How does a binder get a grip on a surface where acids and bases sit side by side? A charge that suits one residue may repel its neighbor, and every polar group that is covered has to give up some of its water. That was the problem posed by this site, a mostly helical patch on a glycosyl transferase family 28 C-terminal domain-containing protein from Acidobacteriaceae. Our binder was a nanobody of 120 residues. All the structures and outcomes I describe are a model's predictions, plausible but never checked by measurement.

Here is the target: MRPEFFAIEKKPLGGKKRLLVFGASQGARVLNELMPKIMDRLLDAFPDLEVVHQTGAGHGDSTLEGYKRAGVGFERVTVTPYLDDMATQFEAADLILCRSGASTMAELAAAGRAAVLVPFPKAADEHQRKNAEAFVAIGAAEMVLESELNEEKVLEVLGKLLKDDLRREKMGTRARRLAHPDAVKVIGDMVLELAGHKA

And here is the starting nanobody: QVQLQESGGGLVQAGGSLRLSCAASGSTSGIKRMGWYRQAPGKQRELVAAIYSDGYTVYANSVKGRFTISRDNAANTVYLQMNSLKPEDTAVYYCNVRARIGEDEIADYWGQGTQVTVSS

Folding the sequences together gives this model.
């Protein structure tokens, strides 16, 4: 994990809001397909919202076409396969919609940002779901399983969090309690505890 | 190819109510979103409320709890019920319709505007 994440401070409340959407290096296909379908509603509901959507390698063009078909302009939505500086992106974000891989969870904890987690269902031994559950258990994130993910659900969860600045701040503060140089081990121990191994 | 006709504006005292309506005619099969914007003198046009074809509704924070948007799908008509009106609601209100007119093409259509004036 890059050390710049530990230097990220609390973001001041108020002003313009930033939603960061990203997957692993290959992207998150479900997010790339879903977000264009609801973005018009989200941007209508939050006139000060700006969105950065990292699509992953090879998925940029298809995601852009999805936004164009939905009539979503690119004044408020940035779509890119790559982001050069994730620490800067996490620092700018008010809310992060992402997968729940171990390195991402460590970065979320260090950055202290509110997140909605969509675990990759084919991860070995359900690692991503268990990672997300560990954060949810302490109120550090919200989780939506891919099996439950649809236009209505994503609008509901994102909308609820975007309008509640104090709730997002509390989620970020709780996430930061897990910030540690050994974050992968700490999160792993929490997953084992939730599964009843270290009760 | 969508024509819009707004009605229902006027002068009302603070605390009063008005109901705006906007009827869409012409090529209406592609309509995905109907709503209202408003523009006060010297201000930018802002979204007041919108209703999507699936029933999803959006309201500006300044009007939540006071305004209600609704739609009659058979008549292609959208309504804005404006209760507890305040002087700051004074503006020209414009009906807006977004419609799909091609596989990758969305068009916006605008009404001529109707004046709402709220006296203190």
């Amino acid at each position: 994990m890059r050390p710049e994440f530990f230097a990220i401070e609390k973001k001041p409340l108020g002003g313009k809001k930033r939603l960061l959407v990203f997957g692993a290096s290959q992207g998150a296909r479900v997010l790339n397909e879903l977000m264009p379908k609801i973005m018009d509603r989200l941007l209508d509901a939050f006139p000060d919202l700006e969105v950065v959507h990292q699509t992953g390698a090879g998925h940029g063009d298809s995601t852009l076409e999805g936004y164009k078909r939905a009539g979503v302009g690119f004044e408020r939505v940035t779509v890119t396969p790559y982001l050069d500086d994730m620490a800067t992106q996490f620092e700018a974000a008010d809310l992060i919609l992402c997968r729940s891989g171990a390195s991402t969870m460590a970065e979320l904890a260090a950055a202290g940002r509110a997140a909605v987690l969509v675990p990759f269902p084919k991860a070995a031994d359900e690692h991503q779901r268990k990672n997300a559950e560990a954060f949810v258990a302490i109120g550090a994130a919200e989780m939506v399983l891919e099996s439950e993910l649809n236009e209505e659900k994503v609008l509901e969860v994102l909308g609820k969090l975007l309008k509640d600045d104090l709730r997002r701040e509390k989620m970020g503060t709780r996430a930061r309690r897990l910030a540690h140089p050994d974050a992968v081990k700490v999160i792993g121990d929490m997953v084992l505890e939730l599964a009843g191994h270290k009760a | 190819q969508v024509q819009l006709q707004e009605s229902g504006g006027g002068l009302v005292q603070a605390g009063g109510s008005l109901r705006l309506s906007c009827a869409a005619s012409g090529s209406t099969s592609g309509i995905k979103r109907m709503g209202w914007y408003r523009q006060a003198p010297g201000k930018q046009r802002e979204l007041v409320a919108a209703i999507y074809s699936d029933g999803y509704t959006v309201y500006a924070n300044s009007v939540k709890g006071r305004f209600t948007i609704s739609r009659d799908n058979a008549a292609n008509t959208v309504y804005l019920q404006m209760n507890s009106l305040k002087p700051e609601d004074t503006a020209v209100y414009y009906c807006n319709v977004r419609a799909r007119i091609g596989e990758d093409e969305i068009a916006d259509y605008w009404g001529q505007g109707t004046q709402v004036t709220v006296s203190s």

I number each chain sequentially, without any antibody numbering scheme. On the target, D40, R41, D44 and A45 formed one helical stretch, with L155 nearby. Another carried E65, K68, R69 and A70, leading into a loop at G71.

The nanobody's CDR1 made salt bridges from K32 to target D40 and from R33 to target D44, while framework L47 rested against D44. CDR2 covered the same stretch with Y52, D54, Y56 and V58, and CDR3 met the other with R100, D104 and I106. Each variant was built on the best design so far, which I call the baseline, and was compared with it. All mutations were in the nanobody.

When R100N was applied in CDR3, contact with the target was predicted to weaken drastically. The arginine had hydrogen-bonded to the backbone of target R69, and with asparagine the model could no longer place the nanobody reliably. Asparagine can donate a hydrogen bond too, but it probably lacked the reach. The starting design remained the baseline.

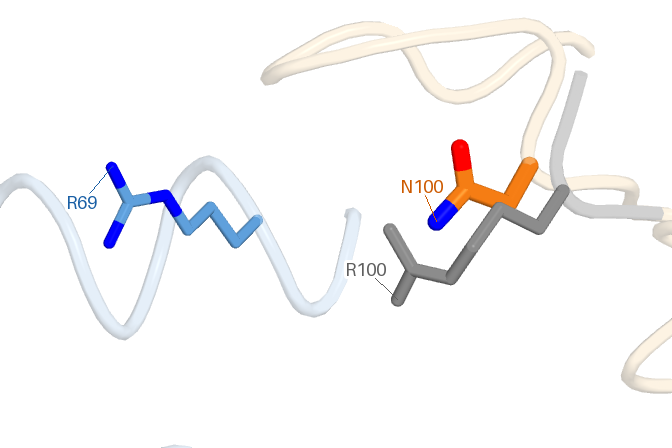
R100N beside target R69, with the old side chain in gray, the new one in orange and the target in blue. These views use one predicted model apiece and draw its polar contacts as dashes; the text goes by what most predictions agree on, which may be fewer bonds.

It seemed from the modelling that D104E, also in CDR3, left affinity about where it was. The aspartate had rested against target R69, uncomfortably near the like charge of target E65. Glutamate kept the R69 contact and eased away from E65, but it found no new partner, and the mutation was not kept.

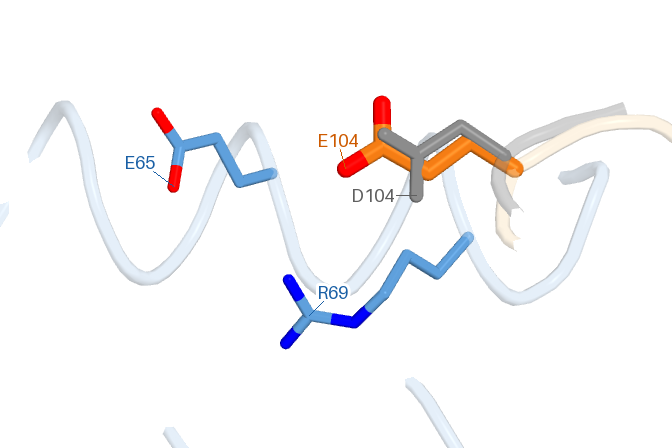
D104E with target E65 and R69.

Applied at the same position, D104R was predicted to be beneficial for binding. Where aspartate had faced a like charge, arginine lay against target E65 and formed a salt bridge with it. The price was a positive charge close to target R69, but the new pairing apparently outweighed it. This variant became the baseline.

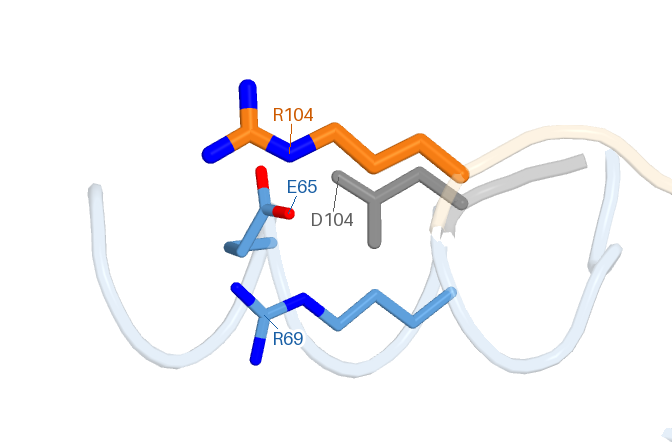
D104R with target E65 and R69.

With V58P in CDR2, the modelled grip on the target weakened severely. Valine had nestled against target D44 and A45, whereas the proline variant had no dependable placement. Proline restricts the backbone and lacks an amide hydrogen, so it may have distorted the strand as well as the contact. Valine stayed.

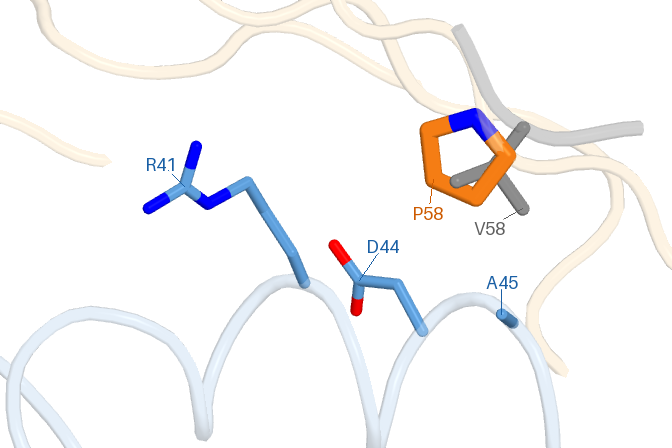
V58P with target R41, D44 and A45.

V58R appeared to leave predicted affinity far lower as well. You might imagine an arginine pairing with target D44, but no trustworthy complex emerged. Taken with the proline result, this suggested a close fit against D44 and A45 that suited a compact, strand-friendly side chain. The baseline did not change.

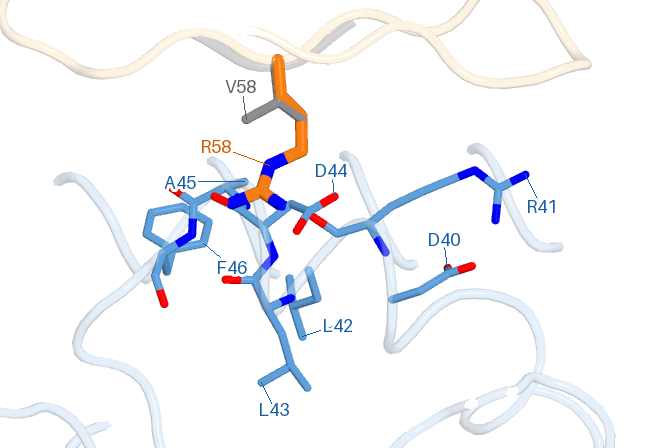
V58R laid onto the earlier design's pose, with the target stretch from D40 to F46.

D54V, in CDR2, was predicted to be highly detrimental to binding. The aspartate had formed a salt bridge with target R41, and with valine the model could not settle on a binding arrangement. A hydrocarbon side chain offers that arginine neither a countercharge nor a hydrogen-bond acceptor, which was the likely trouble. Aspartate was retained.

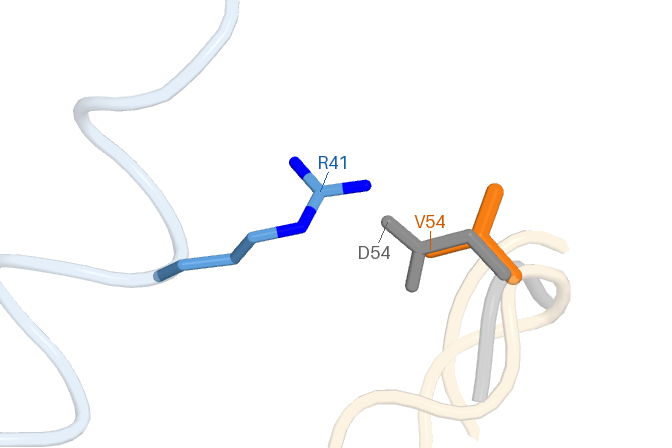
D54V laid onto the earlier design's pose, with target R41.

When K32D reversed a charge in CDR1, binding was expected to weaken sharply. By this baseline the lysine had lost its original salt bridge and only grazed target A70, yet the aspartate variant could not be placed with any certainty. So faint a contact does not explain the loss, though an acid near target D40 may have been repelled. Lysine stayed.

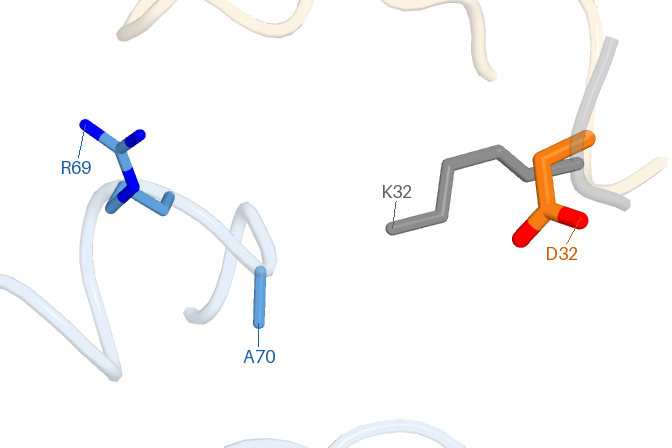
K32D with target R69 and A70.

It seemed that Y56W, in CDR2, left computed affinity higher. Tyrosine had lain against target R41 and L155, and tryptophan kept those same partners. My inference is that the broader ring covered them better, since an indole suits both the flat, charged end of an arginine and the hydrocarbon of a leucine. W56 joined R104 in the new baseline.

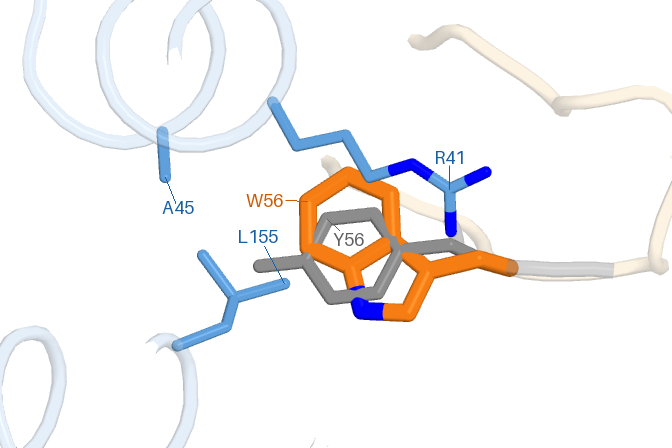
Y56W with target R41, A45 and L155.

Applied together, D54N in CDR2 and I106F in CDR3 were predicted to be very damaging to binding. D54 had paired with target R41 and I106 had touched target G71, but the double variant gave no credible complex. Losing the charge at 54 would fit the valine result, although a bulky ring at 106 could also have crowded the target's loop. We cannot divide the blame, and neither mutation was kept.

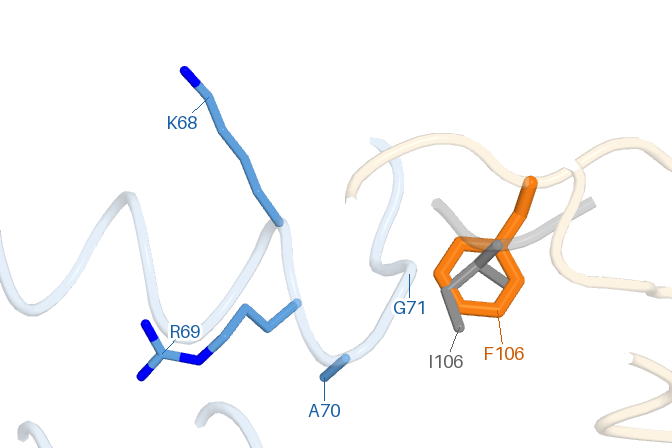
I106F, one of the variant's two mutations, with target K68, R69, A70 and G71.

With I106V alone, contact with the target was expected to persist essentially unchanged. Valine rested on target G71 just as isoleucine had, so the extra carbon apparently contributed little. With no clear gain, the baseline kept isoleucine.

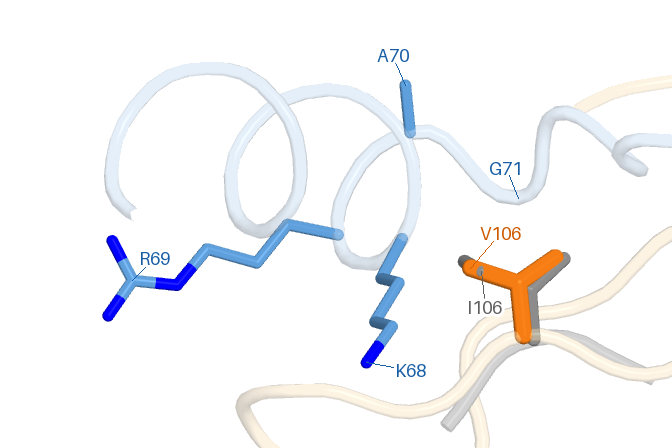
I106V with target K68, R69, A70 and G71.

Y52S, in CDR2, seemed to leave modelled affinity very much lower. This tyrosine had lain across target D40 and R41 while hydrogen-bonding to the backbone of D40 and to D44. With serine, the nanobody's position became uncertain. Serine keeps a hydroxyl, but presumably could neither carry it far enough nor replace the ring's surface. Tyrosine stayed.

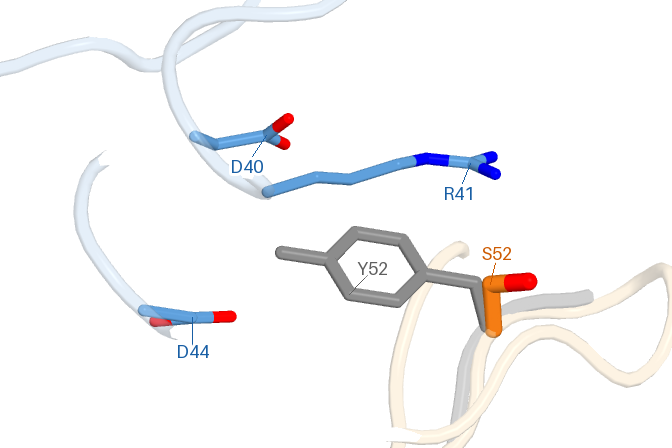
Y52S laid onto the earlier design's pose, with target D40, R41 and D44.

The CDR3 pair G102S and R104F was predicted to benefit binding. Neither glycine nor serine at 102 made lasting contact with the target. At 104, phenylalanine gave up the salt bridge to target E65, shed the like charge beside target R69, and lay against both. A neutral ring may be a good answer to neighboring opposite charges, since it can cover both and repel neither. But serine might also have steadied the loop, so the credit belongs to the pair, and both entered the baseline.

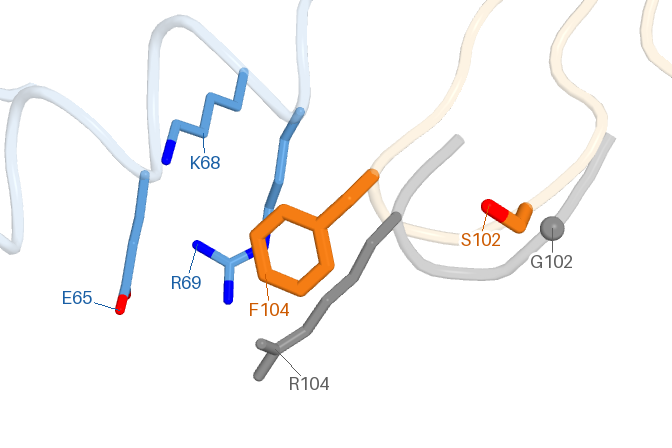
R104F and G102S with target E65, K68 and R69.

When W56V was applied, the predicted interaction weakened greatly. Tryptophan's contacts with target R41 and L155 vanished, valine found no stable replacement, and the whole nanobody shifted. Its Y52 no longer lay against target D40, nor its I106 against target A70, and a new salt bridge from its R98 to D40 did not compensate. Tyrosine, tryptophan and valine together suggested that position 56 needed a large, flat surface. Tryptophan was retained.

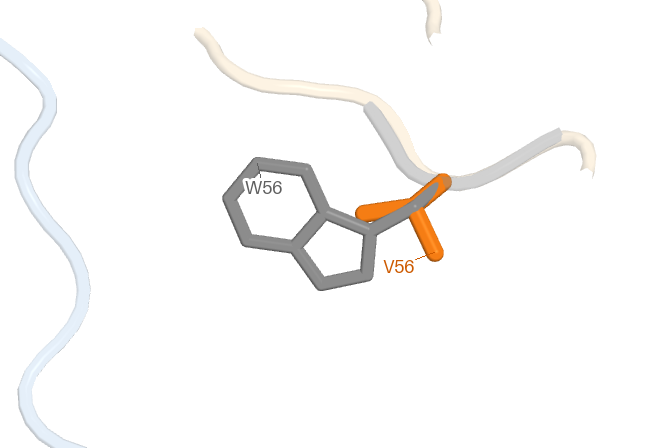
W56V with the old binder laid onto the new pose, where no target residue is close enough to be drawn.

It appeared that R33S in CDR1, combined with F104Y in CDR3, left predicted affinity lower. Serine lost the salt bridge to target D44, although the nanobody's R98 picked up that acid. Tyrosine preserved the ring's contacts with target E65 and R69 and added a hydrogen bond to R69. The loss of R33 looks the likelier cause, but neither mutation was tested alone, and neither was carried forward.

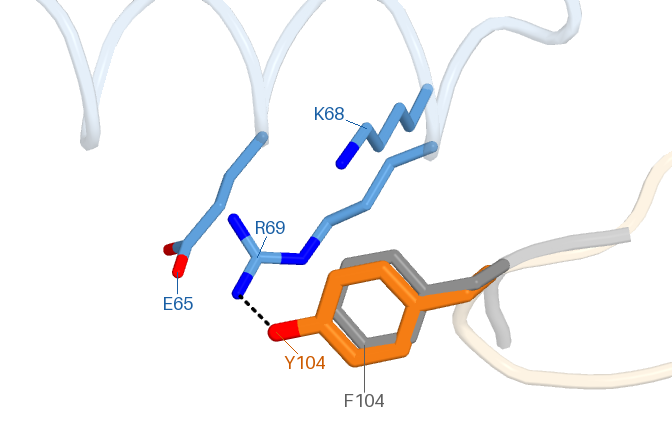
F104Y, one of the variant's two mutations, with target E65, K68 and R69.

Applied together in CDR3, R100N and I106G were predicted to be strongly detrimental. Asparagine only brushed target R69, where arginine had bonded to the backbone. Glycine gave up isoleucine's contacts with target A70 and G71 and made a main-chain hydrogen bond to target K68, while the nanobody's F104 came away from R69. New bonds from its Y52 to the backbone of target R41, and from its R98 to target D40, were not enough. Since R100N had already been costly alone, the glycine's share is unclear. The baseline stood.

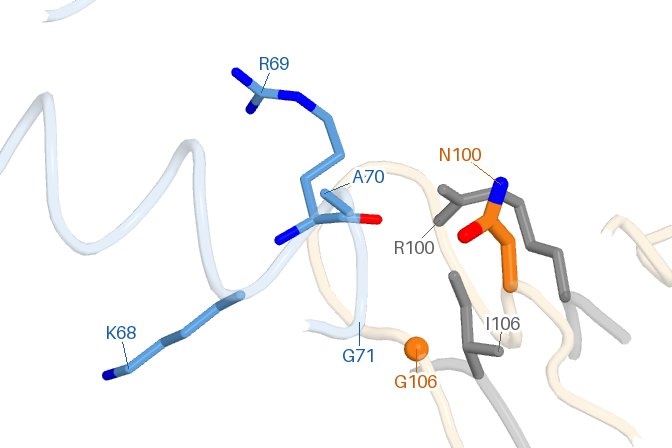
I106G and R100N with target K68, R69, A70 and G71.

With E103W in CDR3, contact with the target was predicted to weaken. In this baseline, the glutamate formed a salt bridge with target R69. Tryptophan leaned against that arginine instead, and the neighboring F104 lost its contacts with both E65 and R69 on the target. The large ring therefore seems to have cost a charge pair and unseated its neighbor too. Glutamate stayed.

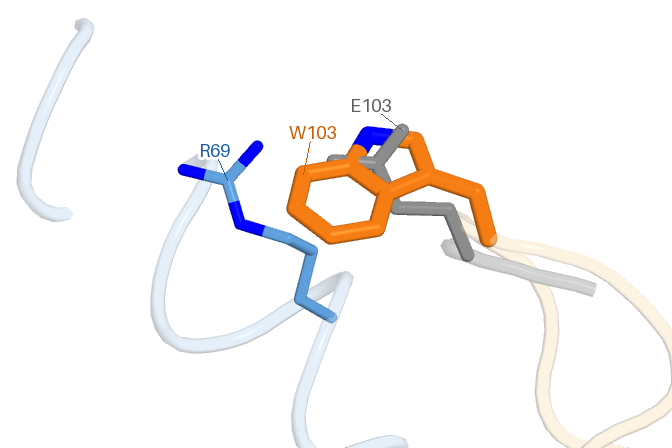
E103W with target R69.

R98S, also in CDR3, seemed to leave computed affinity roughly where it was. The arginine had only skimmed target D40 and D44, and serine made no persistent contact. Although R98 had formed salt bridges in some other variants, it apparently carried little load in this arrangement. The mutation was not adopted.

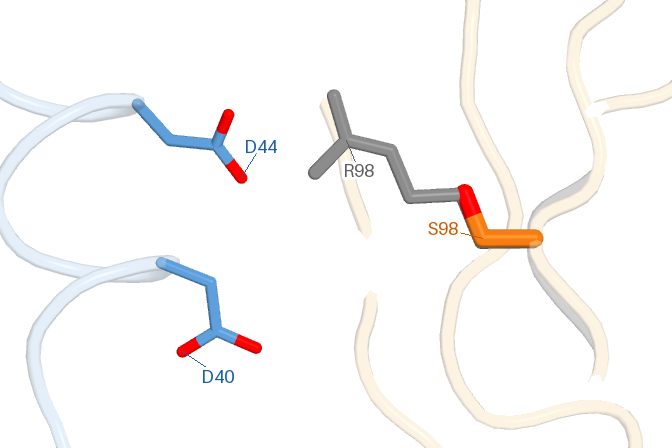
R98S with target D40 and D44.

The best design overall was thus the baseline reached with G102S and R104F. It differed from the start by Y56W, G102S and D104F, was predicted to bind far better, and had a confidently modelled interface.

Here is its sequence: QVQLQESGGGLVQAGGSLRLSCAASGSTSGIKRMGWYRQAPGKQRELVAAIYSDGWTVYANSVKGRFTISRDNAANTVYLQMNSLKPEDTAVYYCNVRARISEFEIADYWGQGTQVTVSS

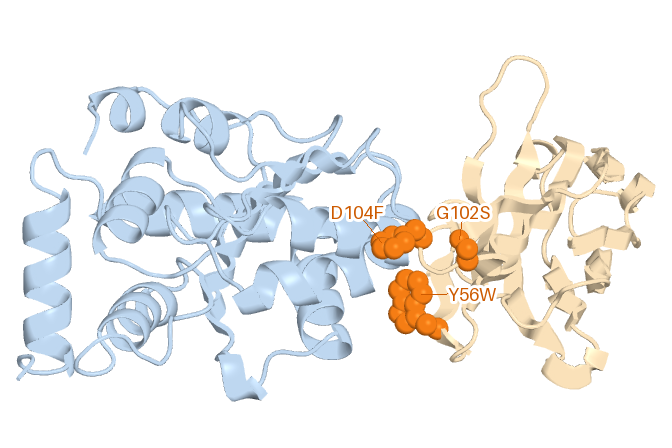
The whole final complex, with the target in pale blue, the nanobody in pale orange and the side chains that differ from the start as orange spheres.

So what did this target want from a binder? Around target D40 through A45, the predictions favored close-fitting CDR2 side chains: tyrosine at 52 for both surface and hydrogen bonds, an acid at 54 for target R41, a large aromatic at 56 over R41 and L155, and a compact valine at 58. They also favored keeping R33 opposite target D44, though that evidence came from a double mutation.

Around target E65 through G71, they favored a long hydrogen-bond donor at 100 for the backbone of R69, an acid at 103 for its side chain, and a modest aliphatic residue at 106, either isoleucine or valine. Position 104 did better with a side chain that engaged E65 than with an acid, and best with phenylalanine spanning E65 and R69, in company with S102. Position 98 seemed able to do without its arginine.

The predictions argued against shrinking 52, 56 or 100, putting proline or arginine at 58, removing the acids at 54 or 103, and introducing an acid at 32. On this surface of mixed charges, they favored keeping the well-placed salt bridges and laying aromatic rings alongside them.